Minibinder variants against photosystem II protein Psb28

Target, the photosystem II reaction center Psb28 protein from brown algae (Phaeophyceae): MKAIIQFIKGVEETTIPTINITRSTDGTTGTATFIFEDASLFYTGINPESEISGMFLIDKEGVLSTKDLNAKFIEGKPKTLQALYIMKNAEAWDRFMRFMERYSDENNLTFIRA

Starting minibinder, 79 residues: ESFIQRLLKKYFKNDPKKRKEGENALKALKEKGGEPFMFRRKKDLAILEDPDKFPEGKKIAENYLKSFVEAAKRALALQ

Co-folded model of the target and the binder:
């Protein structure tokens, strides 16, 4: 199963985000900030403010989700969507990183220390 | 010198307030025990390394650095 991101269930987000991650020193916690410039969901004709229930990270192991979303508008049109995903323990970190490996393989992303 | 430190020096050398803001955010993150990473497409990394080769490349690189600083501040607030 392909690793995908959805904001609206059943509608794949095709815009590739920039993803900034922090990891605790002991490697057991972290945060991930996803930044979507010009997200494809904005062109679906669906009102994103009434239809978005969260960000869903979907792969063969299941669904990870967050409701911590923030949209920025320019001239009344949504332009940037940011999502924050929090990993509270080592299992959550490992599970999130498995999603990211699959997603990055499919979308040609490179993982680097910032 | 980290990847972000190199970019801050390169693209904000004539804006010491923005450079200092970025350096302080990175320092604070490292002092709280956080290690910053990123996932980027290879084309986005190429823009960050040599924005003069790309249309609007300096603007794009600056926005990436601003986004990193914002993400670092948000992560610090959660710790």
């Amino acid at each position: 199963m392909k690793a995908i991101i959805q904001f609206i269930k059943g509608v794949e987000e095709t815009t590739i985000p920039t993803i900034n991650i922090t990891r605790s020193t002991d490697g057991t916690t972290g945060t991930a900030t996803f930044i979507f410039e010009d997200a494809s969901l904005f062109y679906t004709g669906i009102n994103p403010e009434s239809e978005i229930s969260g960000m869903f990270l979907i792969d063969k192991e299941g669904v990870l989700s967050t409701k911590d979303l923030n949209a920025k508008f320019i001239e009344g049109k949504p332009k940037t969507l940011q999502a924050l995903y929090i990993m509270k323990n080592a299992e959550a970190w490992d599970r999130f990183m498995r999603f990211m490996e699959r997603y990055s393989d499919e979308n040609n992303l490179t993982f680097i220390r910032a | 010198e980290s990847f972000i430190q190199r970019l801050l020096k390169k693209y904000f050398k004539n804006d010491p307030k923005k450079r200092k803001e970025g350096e302080n955010a990175l320092k604070a993150l490292k002092e709280k025990g956080g290690e910053p990473f990123m996932f980027r497409r290879k084309k986005d990394l190429a823009i960050l390394e040599d924005p003069d080769k790309f249309p609007e490349g300096k603007k794009i690189a600056e926005n990436y650095l601003k986004s990193f600083v914002e993400a670092a501040k948000r992560a610090l607030a959660l710790q």

Every structure and binding outcome described here was computed, not measured. In the starting model, the binder's strand lay between two target segments, making backbone hydrogen bonds to I19, I21 and R23 on one side and to T110, I112 and A114 on the other. Binder helix 4 covered the target sheet around T31, T33, L84 and I86, while helix 1 met the target's C-terminus. Each design below was compared with its parent, the best sequence up to that point.

1. E35D shortened a binder strand residue that paired with the backbone of target R23 and formed a salt bridge with R113. The design ranked lower, and no reliable binding pose emerged. Since the charge was conserved, aspartate's shorter reach or poorer strand propensity may have been responsible.

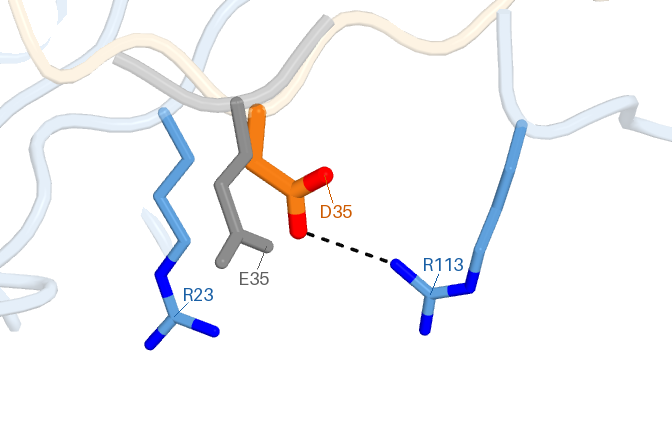
E35D beside target R23 and R113, with the old side chain gray, the new one orange and target residues blue. Here and below, any dashes link polar atoms that lie close in one sampled model; the discussion ignores those that don't recur across predictions.

2. F37V replaced a strand aromatic that paired with target I21 and lay against R23, F111 and R113. Predicted binding was reduced, and the binder could not be placed with confidence. A short, beta-branched side chain may have fitted this spot poorly.

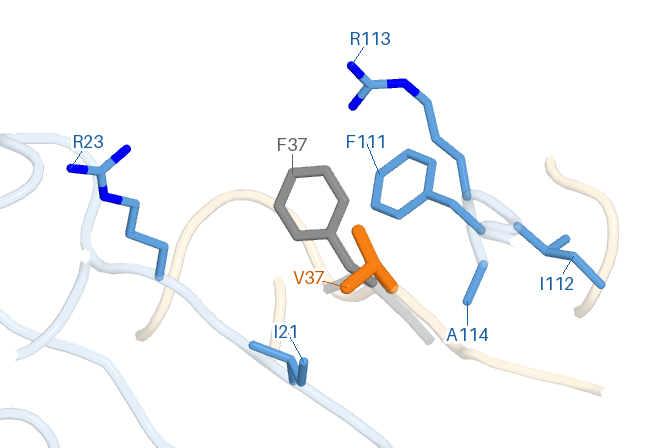
F37V with target I21, R23, F111 and R113.

3. M38Y changed the next strand residue, which paired with target I112 and touched both I112 and A114. Computed binding went down. There was no dependable pose to inspect, but a rigid ring was possibly harder to accommodate than flexible methionine.

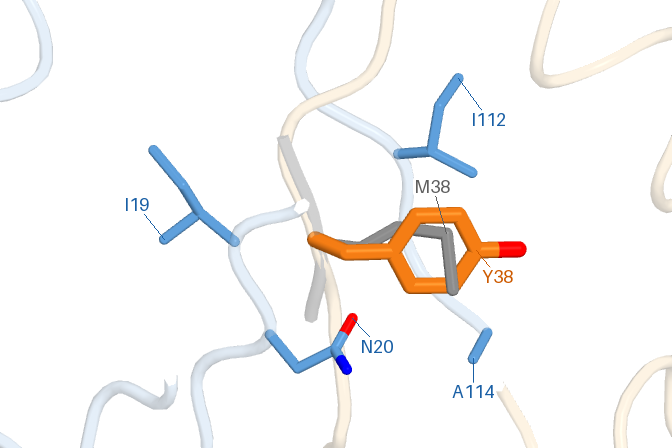
M38Y among target I19, N20, I112 and A114.

4. R74K, in helix 4, exchanged an arginine that formed a salt bridge with target D68 and rested on L84. This design ranked far higher and became the parent. The lysine only grazed target T33 and Q82, while binder S67 gained a hydrogen bond to target N20 and binder F37 gained packing against target I21. The lysine's own contacts did not explain the gain; perhaps removing the larger arginine let the helix settle differently.

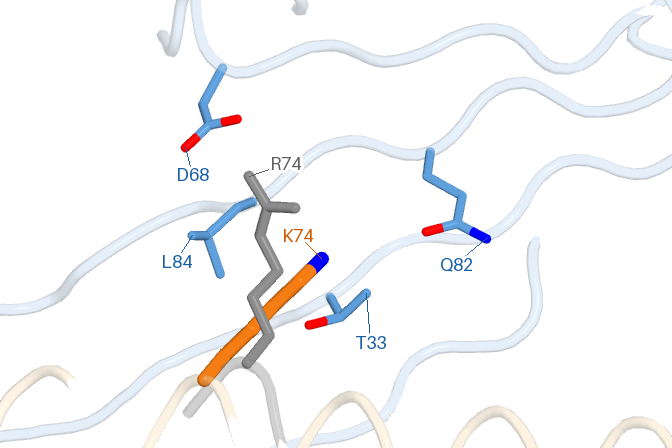
R74K with target T33, D68, Q82 and L84.

5. R41P put proline at the end of the binder strand, where arginine had leaned on target L109. It was predicted to destabilize the complex severely, leaving no trustworthy pose. Proline restricts the backbone and lacks an amide hydrogen, although losing the arginine could have mattered just as much.

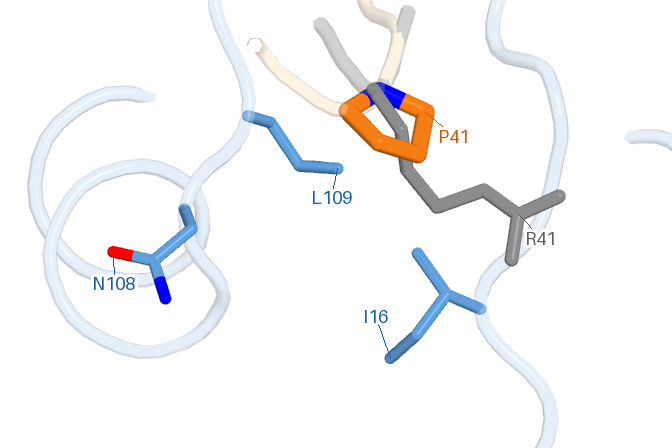
R41P near target I16, N108 and L109.

6. E70K reversed the charge of a helix 4 residue in marginal contact with target K72 and Q82. The result was inferior by the score. The lysine found no stable partner, and binder R40 lost its hydrogen bond to target I19. Repulsion from target K72 was a plausible cause.

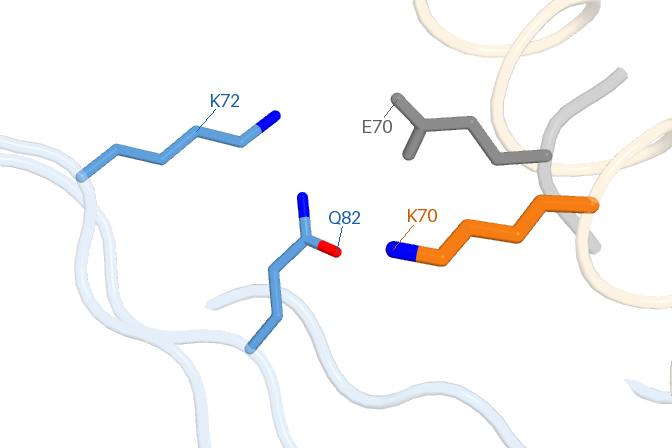
E70K next to target K72 and Q82.

7. G34I added a side chain at the start of the strand, where glycine had only brushed target T22, R23 and T25. Predicted binding was greatly improved, and the mutation was carried forward. Isoleucine packed against target T22, and just past the strand's other end, binder K42 gained a backbone hydrogen bond with target N108. A beta-branched residue probably both covered the threonine and steadied the strand.

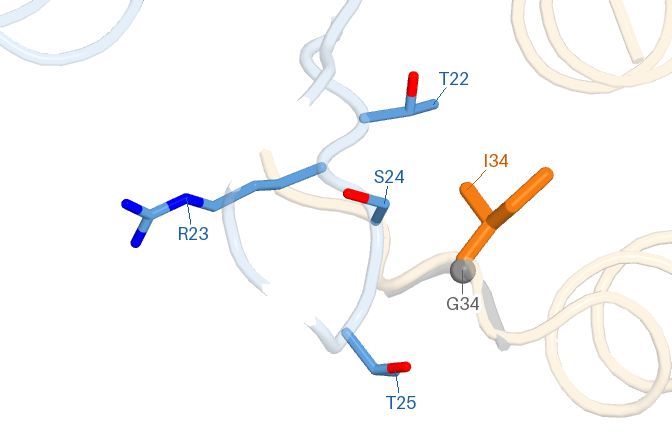
G34I alongside target T22, R23, S24 and T25.

8. A71W enlarged a helix 4 alanine that sat against target N20 and T33. The ranking was about the same, so the parent stayed. Tryptophan kept those contacts, reached target I21 and T22, and hydrogen-bonded to T33. Losses elsewhere, including the bond from the binder's S67 backbone to target N20, may have offset these additions.

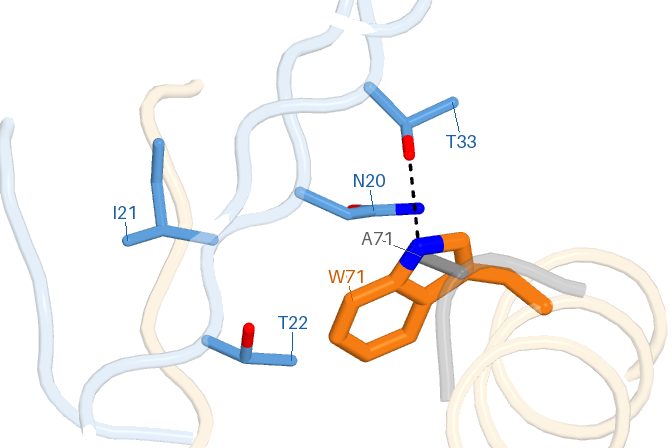
A71W with target N20, I21, T22 and T33.

9. L78F altered the end of helix 4, where leucine touched target I86. Predicted binding was essentially unchanged. The ring kept that contact and added target T31, while binder K74 lost a hydrogen bond to target Q82. The site seemed to accept extra bulk without rewarding it.

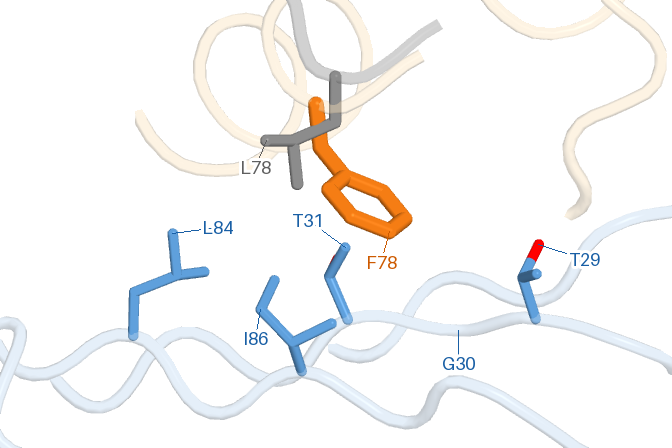
L78F near target T31, L84 and I86.

10. E35Q neutralized the glutamate that paired with target R23, touched T25 and formed the salt bridge with R113. Computed binding held roughly level. Glutamine retained only the backbone pairing, so the salt bridge looked dispensable in this parent. Together with E35D, this suggested that length or strand preference mattered more than charge.

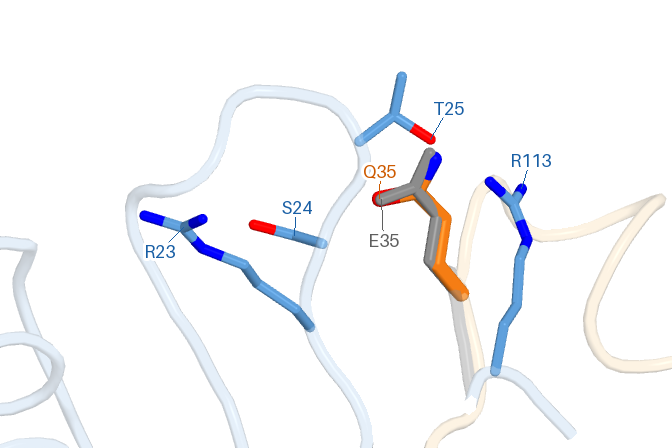
E35Q with target R23, T25 and R113.

11. R41L substituted a hydrophobic side chain for the arginine lying against target L109. The design ranked far lower and yielded no credible pose. Leucine suits a strand, so proline's backbone effects could not account for both results here. Arginine's length or polar tip was probably important, though its listed packing partner alone did not reveal why.

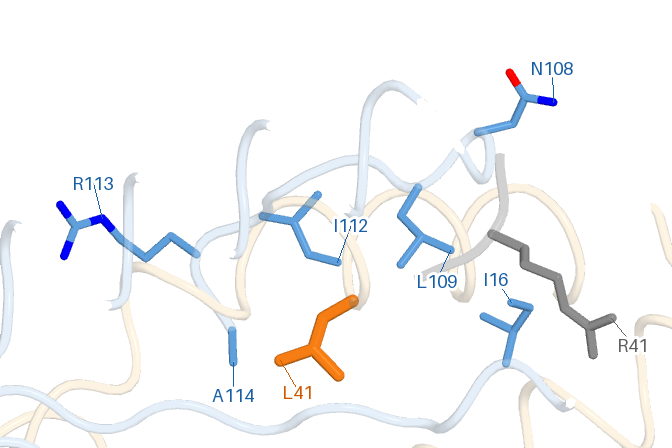
R41L laid onto the earlier design's pose, near target I16, N108 and L109.

12. F37Q put an amide in place of the ring that contacted target I21, F111 and R113. Computed binding went down. Glutamine kept the backbone pairing and touched target I21, W93 and F111, but binder G33 and E35 lost contacts with target T25. That end of the strand may have loosened.

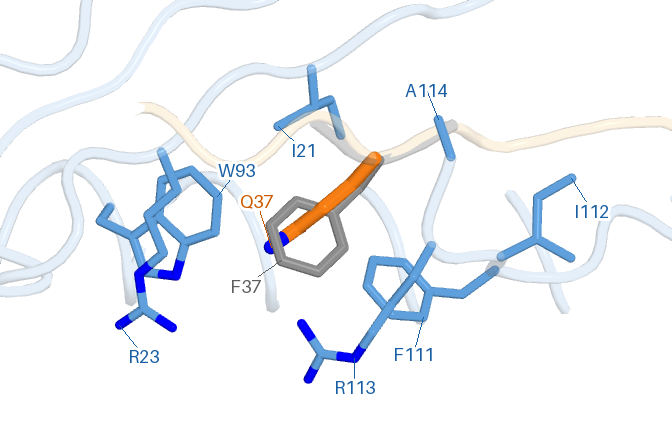
F37Q among target I21, W93, F111 and R113.

13. F37N tried a shorter amide at the same site, again replacing the ring against target I21, F111 and R113. It ranked about level with the parent, which was retained. Asparagine preserved the backbone pairing and the packing with target I21 and F111. An aromatic was evidently not essential, but the contacts did not explain why asparagine was tolerated when glutamine and valine were not.

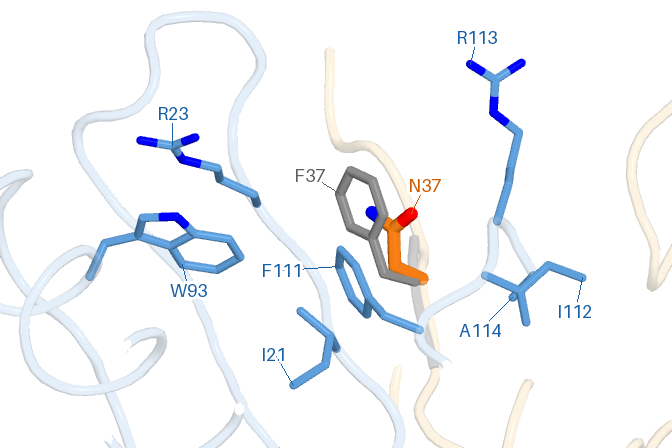
F37N with target I21, W93, F111 and R113.

14. F39H changed the strand residue that occupied a largely hydrophobic pocket of target I19, I21, M97, M100, S104 and F111. The two designs were comparable by the score. Histidine still paired with target I19 and touched I19, M100, L109 and F111, so partial filling of the pocket appeared sufficient.

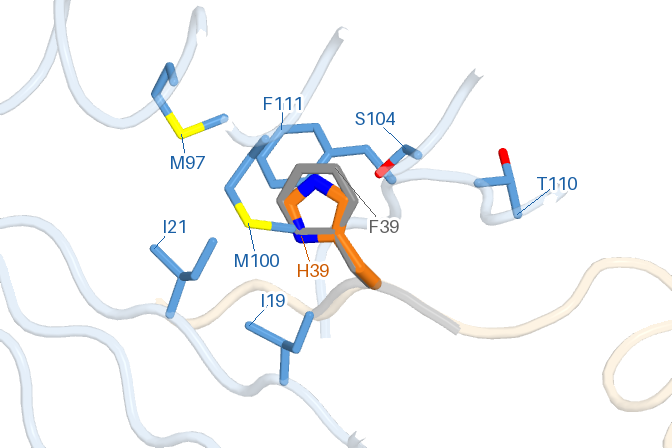
F39H amid target I19, I21, M97, M100, S104 and F111.

15. R40V removed a strand arginine that touched target T18, hydrogen-bonded to I19 and N20, and paired with T110. It was predicted to stabilize the complex and became the new parent. Valine kept the backbone pairing and packed against target I112, while binder S2 gained contacts with target R113 and A114. Strand propensity and nonpolar packing probably outweighed the lost hydrogen bonds.

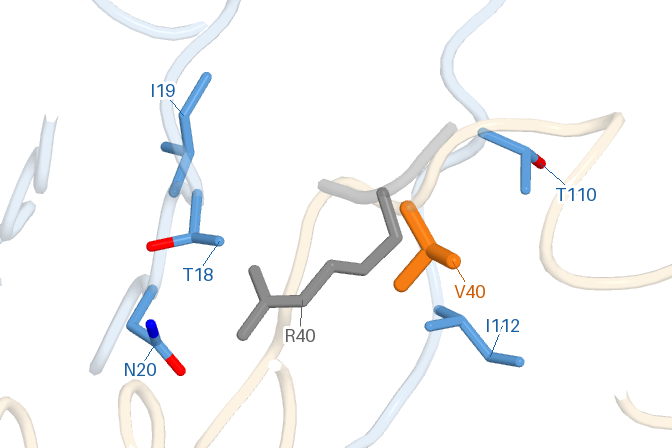
R40V with target T18, I19, N20, T110 and I112.

16. L78Y replaced the helix 4 leucine resting on target I86. Predicted binding hardly moved, and leucine was kept. Tyrosine touched the same residue, and its hydroxyl found no target partner. As with phenylalanine, a ring seemed to offer no advantage here.

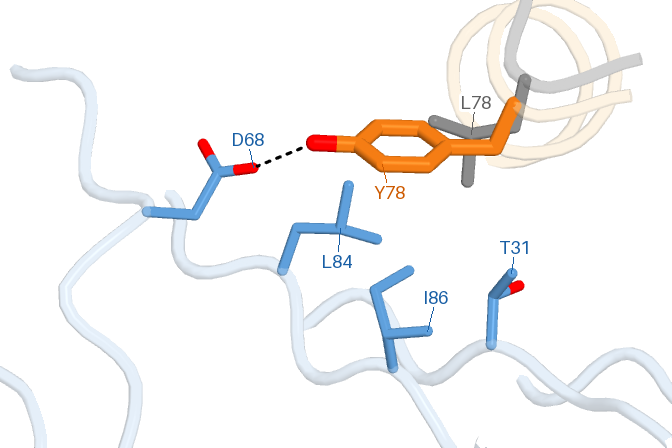
L78Y near target T31, D68, L84 and I86.

17. F39I swapped in an aliphatic side chain where the ring now contacted target I19, I21, M97, M100, S104, L109 and F111. The design ranked alongside its parent and was not adopted. Isoleucine no longer reached M97 or S104 in the target helix but held the rest, including the backbone pairing. This again suggested that the pocket did not need complete filling.

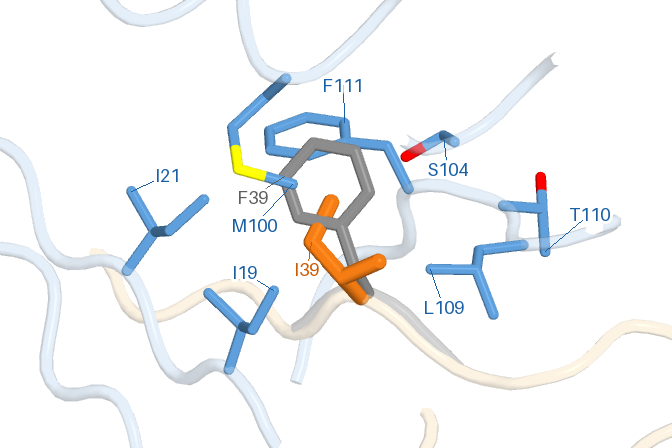
F39I among target I19, I21, M100, L109 and F111.

18. P36M replaced a strand proline that hydrogen-bonded to and lay against target A114. Predicted binding was reduced. Methionine kept those interactions and added target N20 and T22, but binder S2 lost its packing with target R113 and A114. Proline's compact, rigid shape may have helped organize the binder around the target's C-terminus.

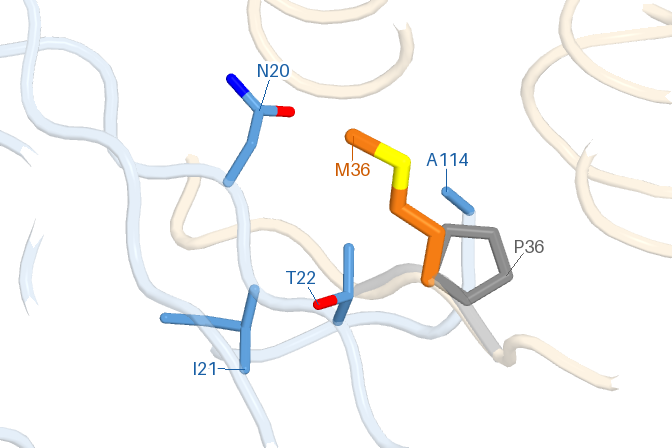
P36M with target N20, I21, T22 and A114.

The best design overall was design 15, carrying G34I, R40V and R74K. It ranked far higher than the start and had a confidently predicted interface.

Its sequence: ESFIQRLLKKYFKNDPKKRKEGENALKALKEKGIEPFMFVRKKDLAILEDPDKFPEGKKIAENYLKSFVEAAKKALALQ

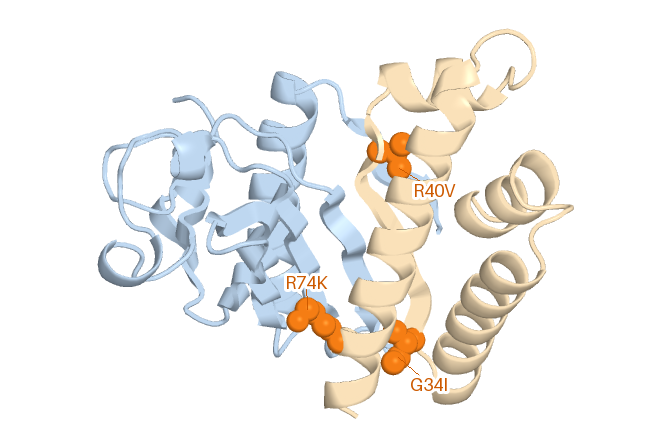
The whole final complex, with the target pale blue, the binder pale orange and side chains that differ from the start as orange spheres.

For this target, the predictions favored a binder strand, positions 34 to 41, paired through its backbone on both sides. Beta-branched hydrophobics were preferred at 34 and 40, against target T22 and I112. Position 39 accepted phenylalanine, histidine or isoleucine in the target pocket, 37 accepted phenylalanine or asparagine, and 35 accepted glutamate or glutamine. Binder P36, M38 and especially R41 were best retained. In helix 4, the predictions favored lysine over arginine at 74, and glutamate over lysine at 70, near target K72.

The substitutions to avoid, by the same predictions, were proline or leucine at 41 above all, then aspartate at 35, methionine at 36, valine or glutamine at 37, tyrosine at 38 and lysine at 70. Larger aromatics at 71 and 78 were tolerated but brought no computed benefit, even when they touched more of the target.